# Antibody substitutions against a bacterial toxin 47 domain-containing protein

The target is a bacterial toxin 47 domain-containing protein, possibly just one domain of it: MVTDFNNAGVGNGKDLTGNNWKFDPGKDLDLRRTGKTYNDALDEAFNRTGLPKDQFEVTKWGKDINGKSIPVEWQGPNGASVNMDIPEWNNVKTNGTLGEGPSQPHIGYQTPGKGANRTRGHIFVDGVPATRR

The starting binder is an antibody Fv: VH: QVQLVESGGGVVQPGRSLRLSCAASGFDIIEVSVHWVRQAPGKGLEWVAVIKAFEGSTSYIESVKGRFTISRDNSKNTLYLQMNSLRVEDTAVYYCALLPRSEEIPKGNWGQGTLVTVSS VL: DVVMTQSPLSLAVTLGQPASISCRSTQSLEDSKGDSFLNWFQQRPGQSPRRLIYKATNRASGVPDRFSGSESGTDFTLKISRVEAEDVGLYYCMQRGFIPPTFGQGTKVEIK

This is the structural model for those sequences.
Amino acid sequence: MVTDFNNAGVGNGKDLTGNNWKFDPGKDLDLRRTGKTYNDALDEAFNRTGLPKDQFEVTKWGKDINGKSIPVEWQGPNGASVNMDIPEWNNVKTNGTLGEGPSQPHIGYQTPGKGANRTRGHIFVDGVPATRR
Amino acid sequence: QVQLVESGGGVVQPGRSLRLSCAASGFDIIEVSVHWVRQAPGKGLEWVAVIKAFEGSTSYIESVKGRFTISRDNSKNTLYLQMNSLRVEDTAVYYCALLPRSEEIPKGNWGQGTLVTVSS
Amino acid sequence: DVVMTQSPLSLAVTLGQPASISCRSTQSLEDSKGDSFLNWFQQRPGQSPRRLIYKATNRASGVPDRFSGSESGTDFTLKISRVEAEDVGLYYCMQRGFIPPTFGQGTKVEIK
Repeated sequence: MVTDFNNAGVGNGKDLTGNNWKFDPGKDLDLRRTGKTYNDALDEAFNRTGLPKDQFEVTKWGKDINGKSIPVEWQGPNGASVNMDIPEWNNVKTNGTLGEGPSQPHIGYQTPGKGANRTRGHIFVDGVPATRR
Repeated sequence: QVQLVESGGGVVQPGRSLRLSCAASGFDIIEVSVHWVRQAPGKGLEWVAVIKAFEGSTSYIESVKGRFTISRDNSKNTLYLQMNSLRVEDTAVYYCALLPRSEEIPKGNWGQGTLVTVSS
Repeated sequence: DVVMTQSPLSLAVTLGQPASISCRSTQSLEDSKGDSFLNWFQQRPGQSPRRLIYKATNRASGVPDRFSGSESGTDFTLKISRVEAEDVGLYYCMQRGFIPPTFGQGTKVEIK
């Protein structure tokens, strides 16, 4: 019986899981259990796009637990984006696959551009208040 | 139905101030970015300022920075443009407008405009 | 800022004939999905602007099908297949891919 959760290495993402996805410290960041909030993760996500935050605009709203509208997706120039996700499926894999990407709550970001010149990364925090899904 | 109605325009001398209002109906003004766009007589459209949805950050064209302030009052569902230190070059019809990136296309997403004339 | 350049700046068209207005952007307006954030507005005499085209090629609700938009890279075109008397006015392209939004200079369409 496992009564204690493992303290996965902070910043190395060892206990993070997903479908066709693995933690890459070159583009992903694990802020769980650091005291950082989802707002800290948002700030870092915008910084990682390489664009000023004032180039972004909210394109999708979600609702928090109290029903309040909260921004969950931002779009910037040339496909740059920031988003807030709570993936629909949990990490249980009984017979195969989840949707692609990480399974834990995160702030996602995408740099401008296409193909190999574009970076897509994830910043994990203990929780986010709403999801774009 | 979306509607935007500007008011507060008039004739003023250079160096004076005016406050424009834009009353919104059919949507909550906090939920969208709302813009001011102006058109000098016989000239083209010029973007002036935006207040962004929800978080409320603002941006301005360089020629009005430090003189104009965009704001909103969510309880009155109204957008404002405070125009200080007015110059002759600020003479224009001022529109409030929704300029969404998305395919949402509400009718009436531009107001009818309000004329500001700055002259001695 | 992204500069939008329209041509021609003035256009006289025979009633019932086609019209074509070009707009060029100094930067790509395309997102990662291939959508270009370019709008076309119409401003009839004495009226405020209204949107005709969004995302370069999509006709806004209530806009007649004689209006169409097309794109090639950073070049954009608004076409009116058969100009009607009500089409007289000013036409502007505007980019929404970058902040601030920026407009072309405008094209005046007249019936000759």

Binder residues carry H: or L: for the heavy or light chain, and residues without a prefix belong to the target. Numbering is sequential along each chain, not an antibody scheme. All structures and binding effects here are computed, and none has been checked by experiment.

The site includes helical residues K53, D54 and Q55, strand residues such as E57, W61, P77, G79 and Q110, and loop residues such as F56, N78, K114 and R118. At the start, CDR-H2 lies against W61, with H:K52 hydrogen bonding to the backbone of D54 and F56. CDR-L3 meets Q55, E57 and P77, including a salt bridge from L:R96 to E57. CDR-L1 reaches N78, Q110 and K114.

Each variant is built on and compared with the current lead, which is initially the starting design.

## L:E30I

L:E30, in CDR-L1, forms a salt bridge with K114 and hydrogen bonds to N78 through its backbone. Substituting isoleucine gives a large predicted loss. The variant cannot be placed reliably on the target, so its contacts are unknown. Removing the negative charge beside K114 is a likely cause.

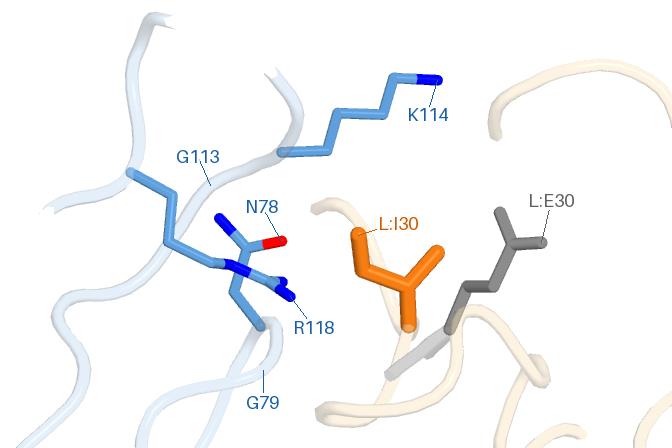
L:E30I near target N78, G113 and K114, with the old side chain in gray, the new one in orange and target residues in blue. Throughout, dashed lines are the polar contacts of just the one model drawn; the description keeps to bonds found in a majority of the models.

## L:F98H

The ring of L:F98, in CDR-L3, rests against P77. With histidine here, predicted affinity decreases sharply, and no dependable binding geometry emerges. Proline makes a good nonpolar partner for an aromatic face, and the smaller, more polar imidazole probably suits it less well.

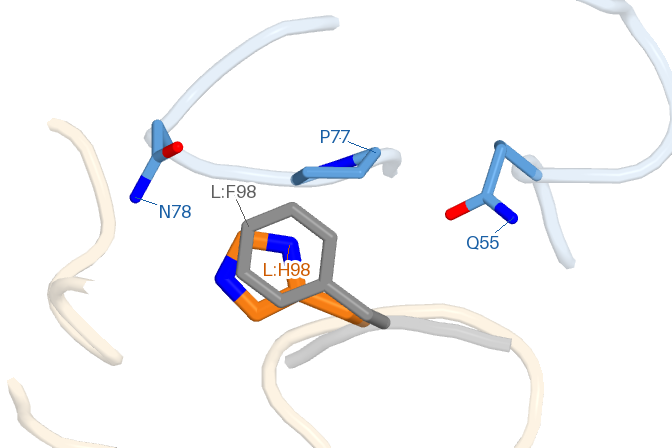
L:F98H laid onto the earlier design's pose, beside target Q55, P77 and N78.

## L:F98Y

Tyrosine keeps the ring that L:F98 sets against P77 and adds a hydroxyl. This is predicted to be harmful, though less so than histidine. The placement is again uncertain. Keeping the six-membered ring may limit the damage, while the hydroxyl may lack room or a hydrogen-bonding partner.

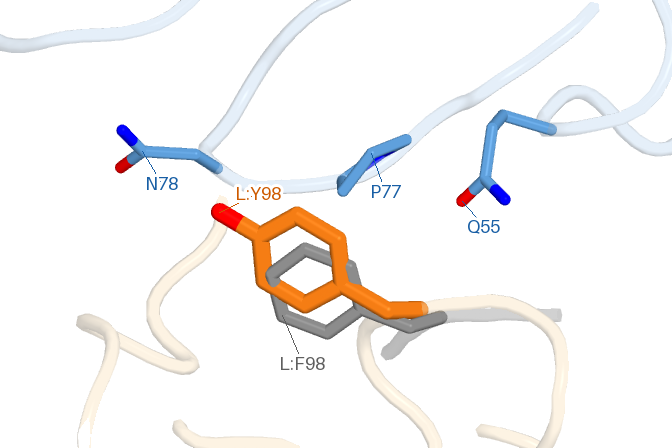
L:F98Y with target Q55, P77 and N78.

## H:D28T

H:D28 sits in CDR-H1 and has no consistent contact with the target. Predicted affinity increases with threonine, and this variant becomes the current lead.

H:T28 makes no lasting contact either, and elsewhere H:F54 loses its contact with P71. Neither observation explains the gain. An effect on loop shape or overall charge is possible, but speculative.

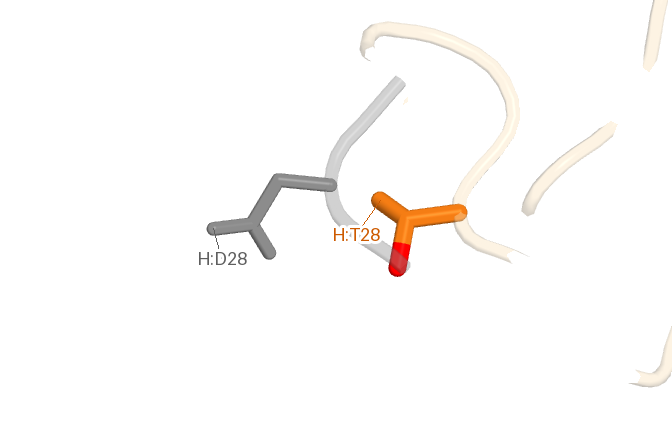
H:D28T, with no target residue close enough to be drawn.

## L:E30L

In the current lead, L:E30 lies against K114 as well as pairing with its charge, and it still has the backbone hydrogen bond to N78. Leucine is predicted to be very harmful, leaving the binding arrangement unresolved. Together with the isoleucine result, this suggests that an aliphatic side chain cannot stand in for the carboxylate.

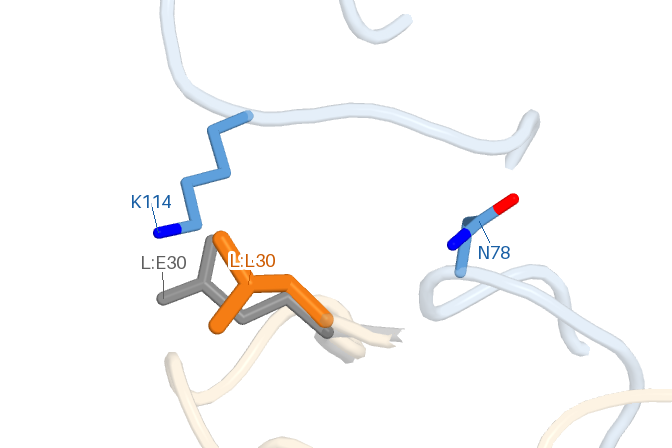
L:E30L laid onto the earlier design's pose, beside target N78 and K114.

## L:D31T

The neighboring L:D31 only grazes N78, G79 and K114. Changing it to threonine produces a large predicted loss, with no trustworthy model of the complex. Such light contacts do not account for the result. The aspartate may help shape CDR-L1 or add useful negative charge near K114.

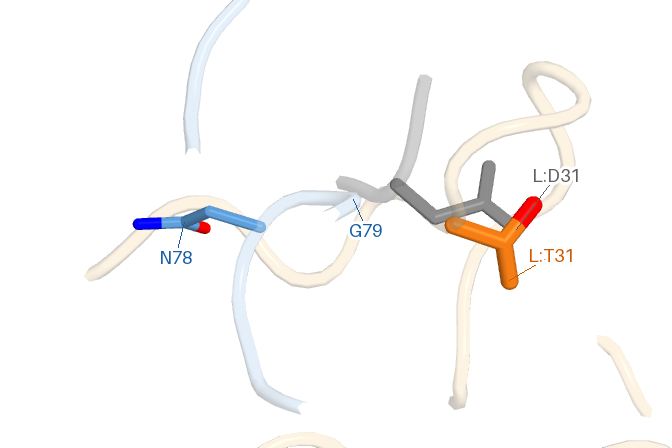
L:D31T with target N78 and G79.

## L:S28G

L:S28 hydrogen bonds to N78 through its backbone, which glycine could in principle also do. Predicted affinity decreases steeply with the substitution.

L:G28 retains only a faint contact with N78, and the backbone hydrogen bond from L:E30 to N78 disappears too. Glycine's flexibility probably loosens this stretch of CDR-L1. A side chain can matter even where the backbone makes the contact.

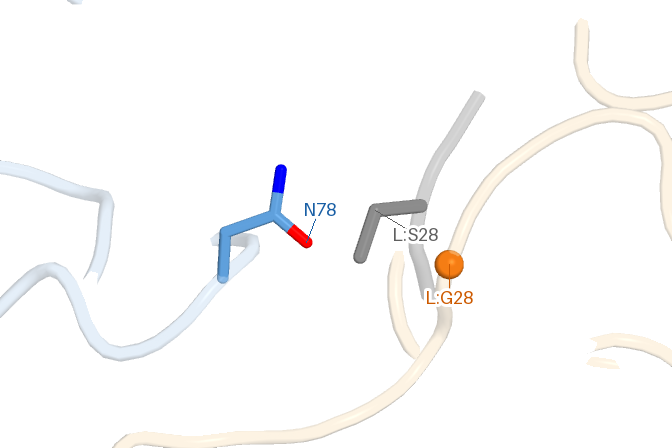
L:S28G beside target N78.

## L:L29Y

L:L29 lies between the CDR-L1 residues that hydrogen bond to N78, but hardly contacts N78 itself. Tyrosine is predicted to be harmful.

Its contact with N78 is just as marginal. Elsewhere, H:R101 gains a hydrogen bond to the Q55 backbone and L:F98 settles against N78, so the contacts do not explain the loss. The larger ring might disturb packing within the loop.

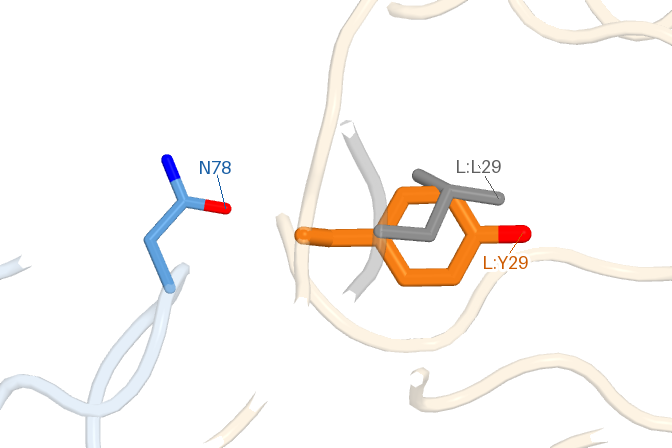
L:L29Y beside target N78.

## L:E30W

This substitution puts a large indole where L:E30 pairs with K114 and bonds to N78 through its backbone. The result is a predicted loss, milder than with isoleucine or leucine.

L:W30 keeps a backbone hydrogen bond with N78 and spreads across N78, G113 and K114. L:S28 now bonds to N78 through its side chain instead of its backbone. The broad ring seems to compensate partly for the missing salt bridge, but glutamate remains preferred.

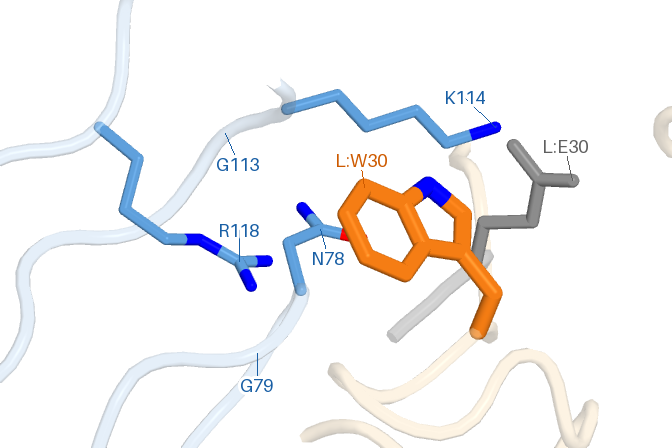
L:E30W with target N78, G79, G113, K114 and R118.

## L:I99Q

In CDR-L3, L:I99 nestles against Q55 and E57, and its backbone hydrogen bonds to Q55. With glutamine comes a large predicted loss, and the complex cannot be modeled with confidence. Although those target residues are polar, their side chains have nonpolar stems. A compact, branched isoleucine plausibly fits against them better than a flexible amide.

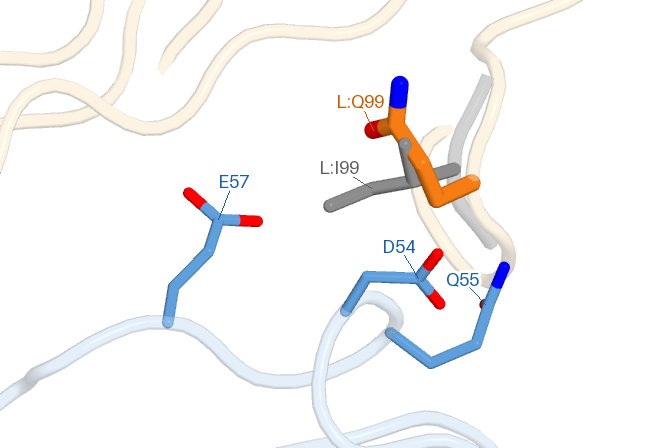
L:I99Q laid onto the earlier design's pose, beside target D54, Q55 and E57.

## H:F54G

H:F54, in CDR-H2, leans on W61, and glycine removes its side chain entirely. The substitution is predicted to be helpful. The current lead now carries both H:D28T and H:F54G.

H:G54 only brushes W61, while H:S33 gains a hydrogen bond to E57. Removing the ring may let the heavy chain sit more favorably, or glycine may suit the turn better. An aromatic contact that looks attractive is not necessarily a net benefit.

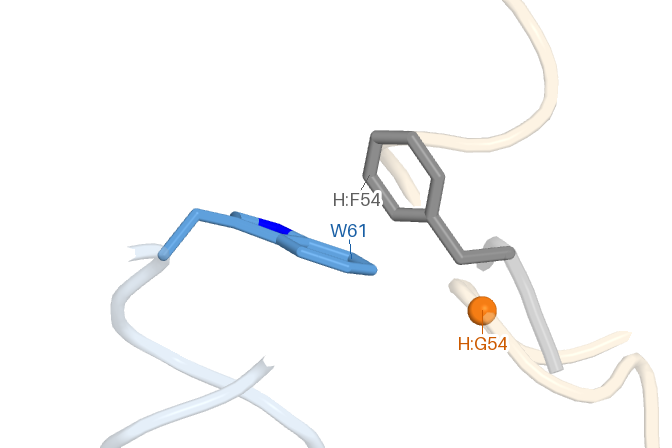
H:F54G beside target W61.

## H:R101L

H:R101, in CDR-H3, hydrogen bonds to the backbone of G76 in the current lead. Leucine is predicted to be strongly harmful, and the variant has no well-defined placement. Its side chain cannot donate a hydrogen bond, and it also lacks a positive charge to complement nearby E57. Either could contribute.

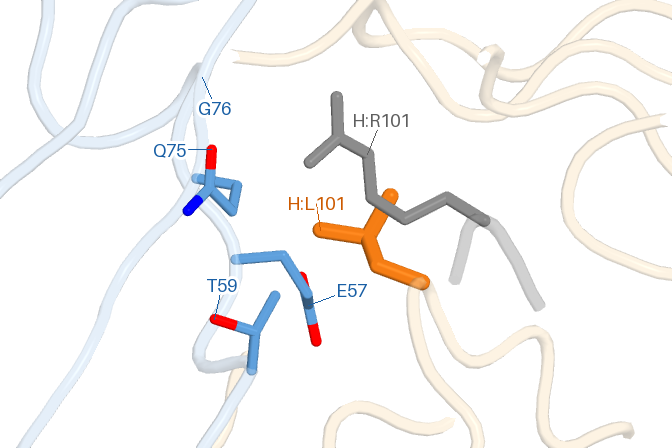
H:R101L with target E57, T59, Q75 and G76.

## H:R101H

Histidine offers a polar alternative to the arginine that reaches the G76 backbone. Predicted affinity again decreases greatly. H:H101 makes only glancing contacts with E57, T59, Q75 and G76, and the hydrogen bond is gone. Since histidine is shorter and mostly neutral, both substitutions here point to a need for arginine's reach, its charge or both.

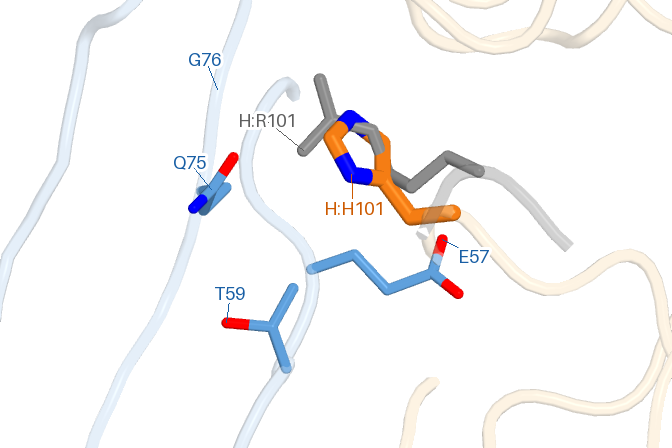
H:R101H with target E57, T59, Q75 and G76.

## H:S33D

H:S33, in CDR-H1, hydrogen bonds to E57. Exchanging it for aspartate brings a large predicted loss.

The new carboxylate sits close to that of E57, so repulsion is the likely cause. The disturbance extends to the light chain: L:S28 and L:E30 lose their backbone hydrogen bonds to N78, and L:I99 loses contact with E57. New contacts from H:K52 to D54 and from H:A53 to V58 do not make up for it.

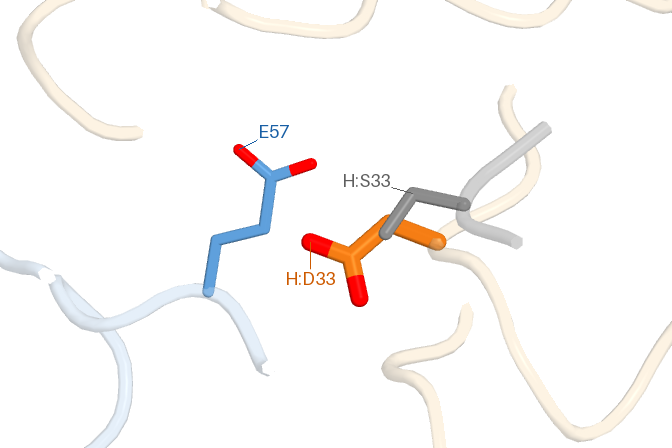
H:S33D beside target E57.

## L:F98I

Isoleucine keeps position L:98 hydrophobic but removes the ring that lies on P77. This is predicted to be very harmful, with no reliable bound arrangement. Hydrophobicity alone therefore seems insufficient. Taken with histidine and tyrosine, the result suggests a preference for a flat, wholly nonpolar ring.

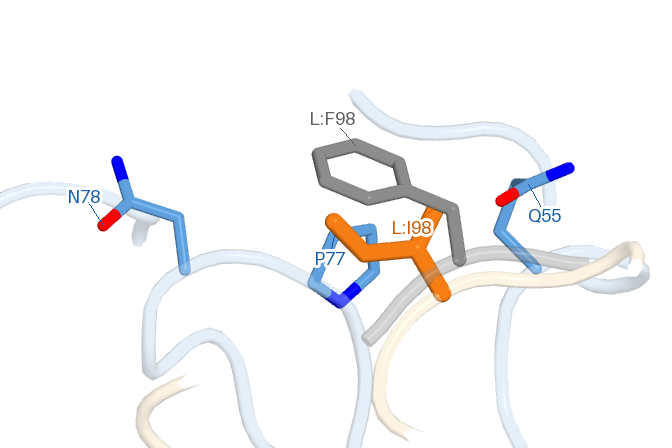
L:F98I with target Q55, P77 and N78.

## L:S32W

L:S32, in CDR-L1, makes a hydrogen bond to Q110. Tryptophan yields a predicted gain and joins H:D28T and H:F54G in the current lead.

L:W32 gives up that hydrogen bond and lies against G79 and R118. Glycine leaves room for a ring to approach the backbone, and arginine offers a broad surface and possibly a cation–π interaction. This packing probably outweighs the small polar contact it replaces.

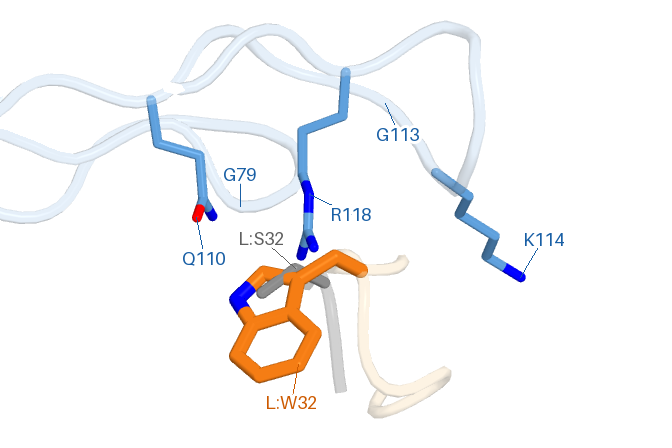
L:S32W with target G79, Q110, G113, K114 and R118.

## L:G34D

L:G34, also in CDR-L1, is just within reach of K114. Aspartate is predicted to be harmless, with essentially no change in affinity, and it is not carried forward.

L:D34 does form a salt bridge with K114. That lysine already pairs with L:E30, so another partner may add too little to cover the cost of desolvation and of replacing glycine.

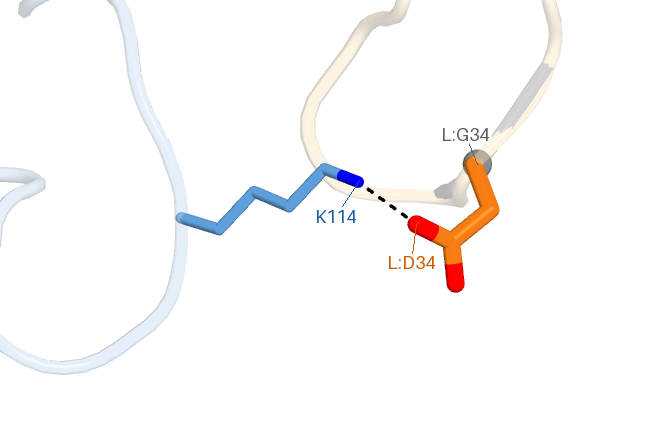
L:G34D beside target K114.

## The resulting design

The best design combines H:D28T, H:F54G and L:S32W: VH: QVQLVESGGGVVQPGRSLRLSCAASGFTIIEVSVHWVRQAPGKGLEWVAVIKAGEGSTSYIESVKGRFTISRDNSKNTLYLQMNSLRVEDTAVYYCALLPRSEEIPKGNWGQGTLVTVSS VL: DVVMTQSPLSLAVTLGQPASISCRSTQSLEDWKGDSFLNWFQQRPGQSPRRLIYKATNRASGVPDRFSGSESGTDFTLKISRVEAEDVGLYYCMQRGFIPPTFGQGTKVEIK

It shows a large predicted gain over the start, although confidence in its interface is only moderate. In this model, H:E31 lies against W61 and hydrogen bonds to it through the binder backbone. H:R101 rests against E57, with its earlier G76 hydrogen bond no longer evident.

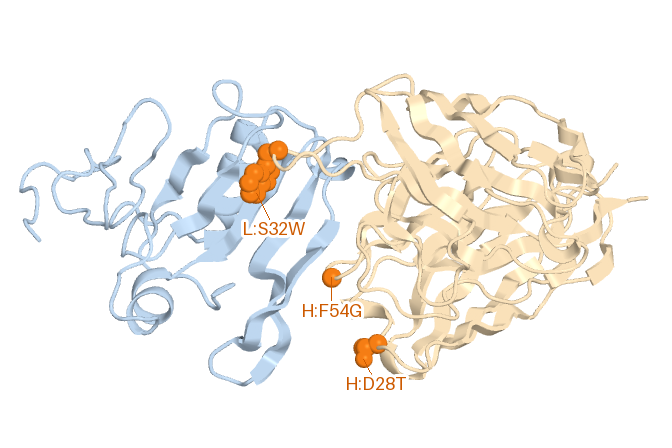
The final complex, with the target in pale blue, the binder in pale orange and side chains that differ from the start as orange spheres.

## What this target wants from a binder

Around N78 and K114, the predictions favor a CDR-L1 that keeps its backbone hydrogen bonds, with serine at L:28 and glutamate at L:30. Leucine at L:29 and aspartate at L:31 are preferred to the alternatives tried, despite their light contacts. Tryptophan at L:32 suits the G79 and R118 surface, whereas an extra acid at L:34 brings no predicted benefit.

Around E57, the models favor a small neutral hydrogen-bonding residue at H:33 and arginine at H:101. P77 is best matched by phenylalanine at L:98, and Q55 by isoleucine at L:99. H:K52 and L:R96 keep their polar contacts in the final model, but their importance is untested. Glycine is favored over phenylalanine at H:54, and threonine over aspartate at H:28, the latter for no clear structural reason.

The predictions argue against placing an acid beside E57, removing the charge at L:30, introducing glycine at L:28, or making even conservative changes at L:98.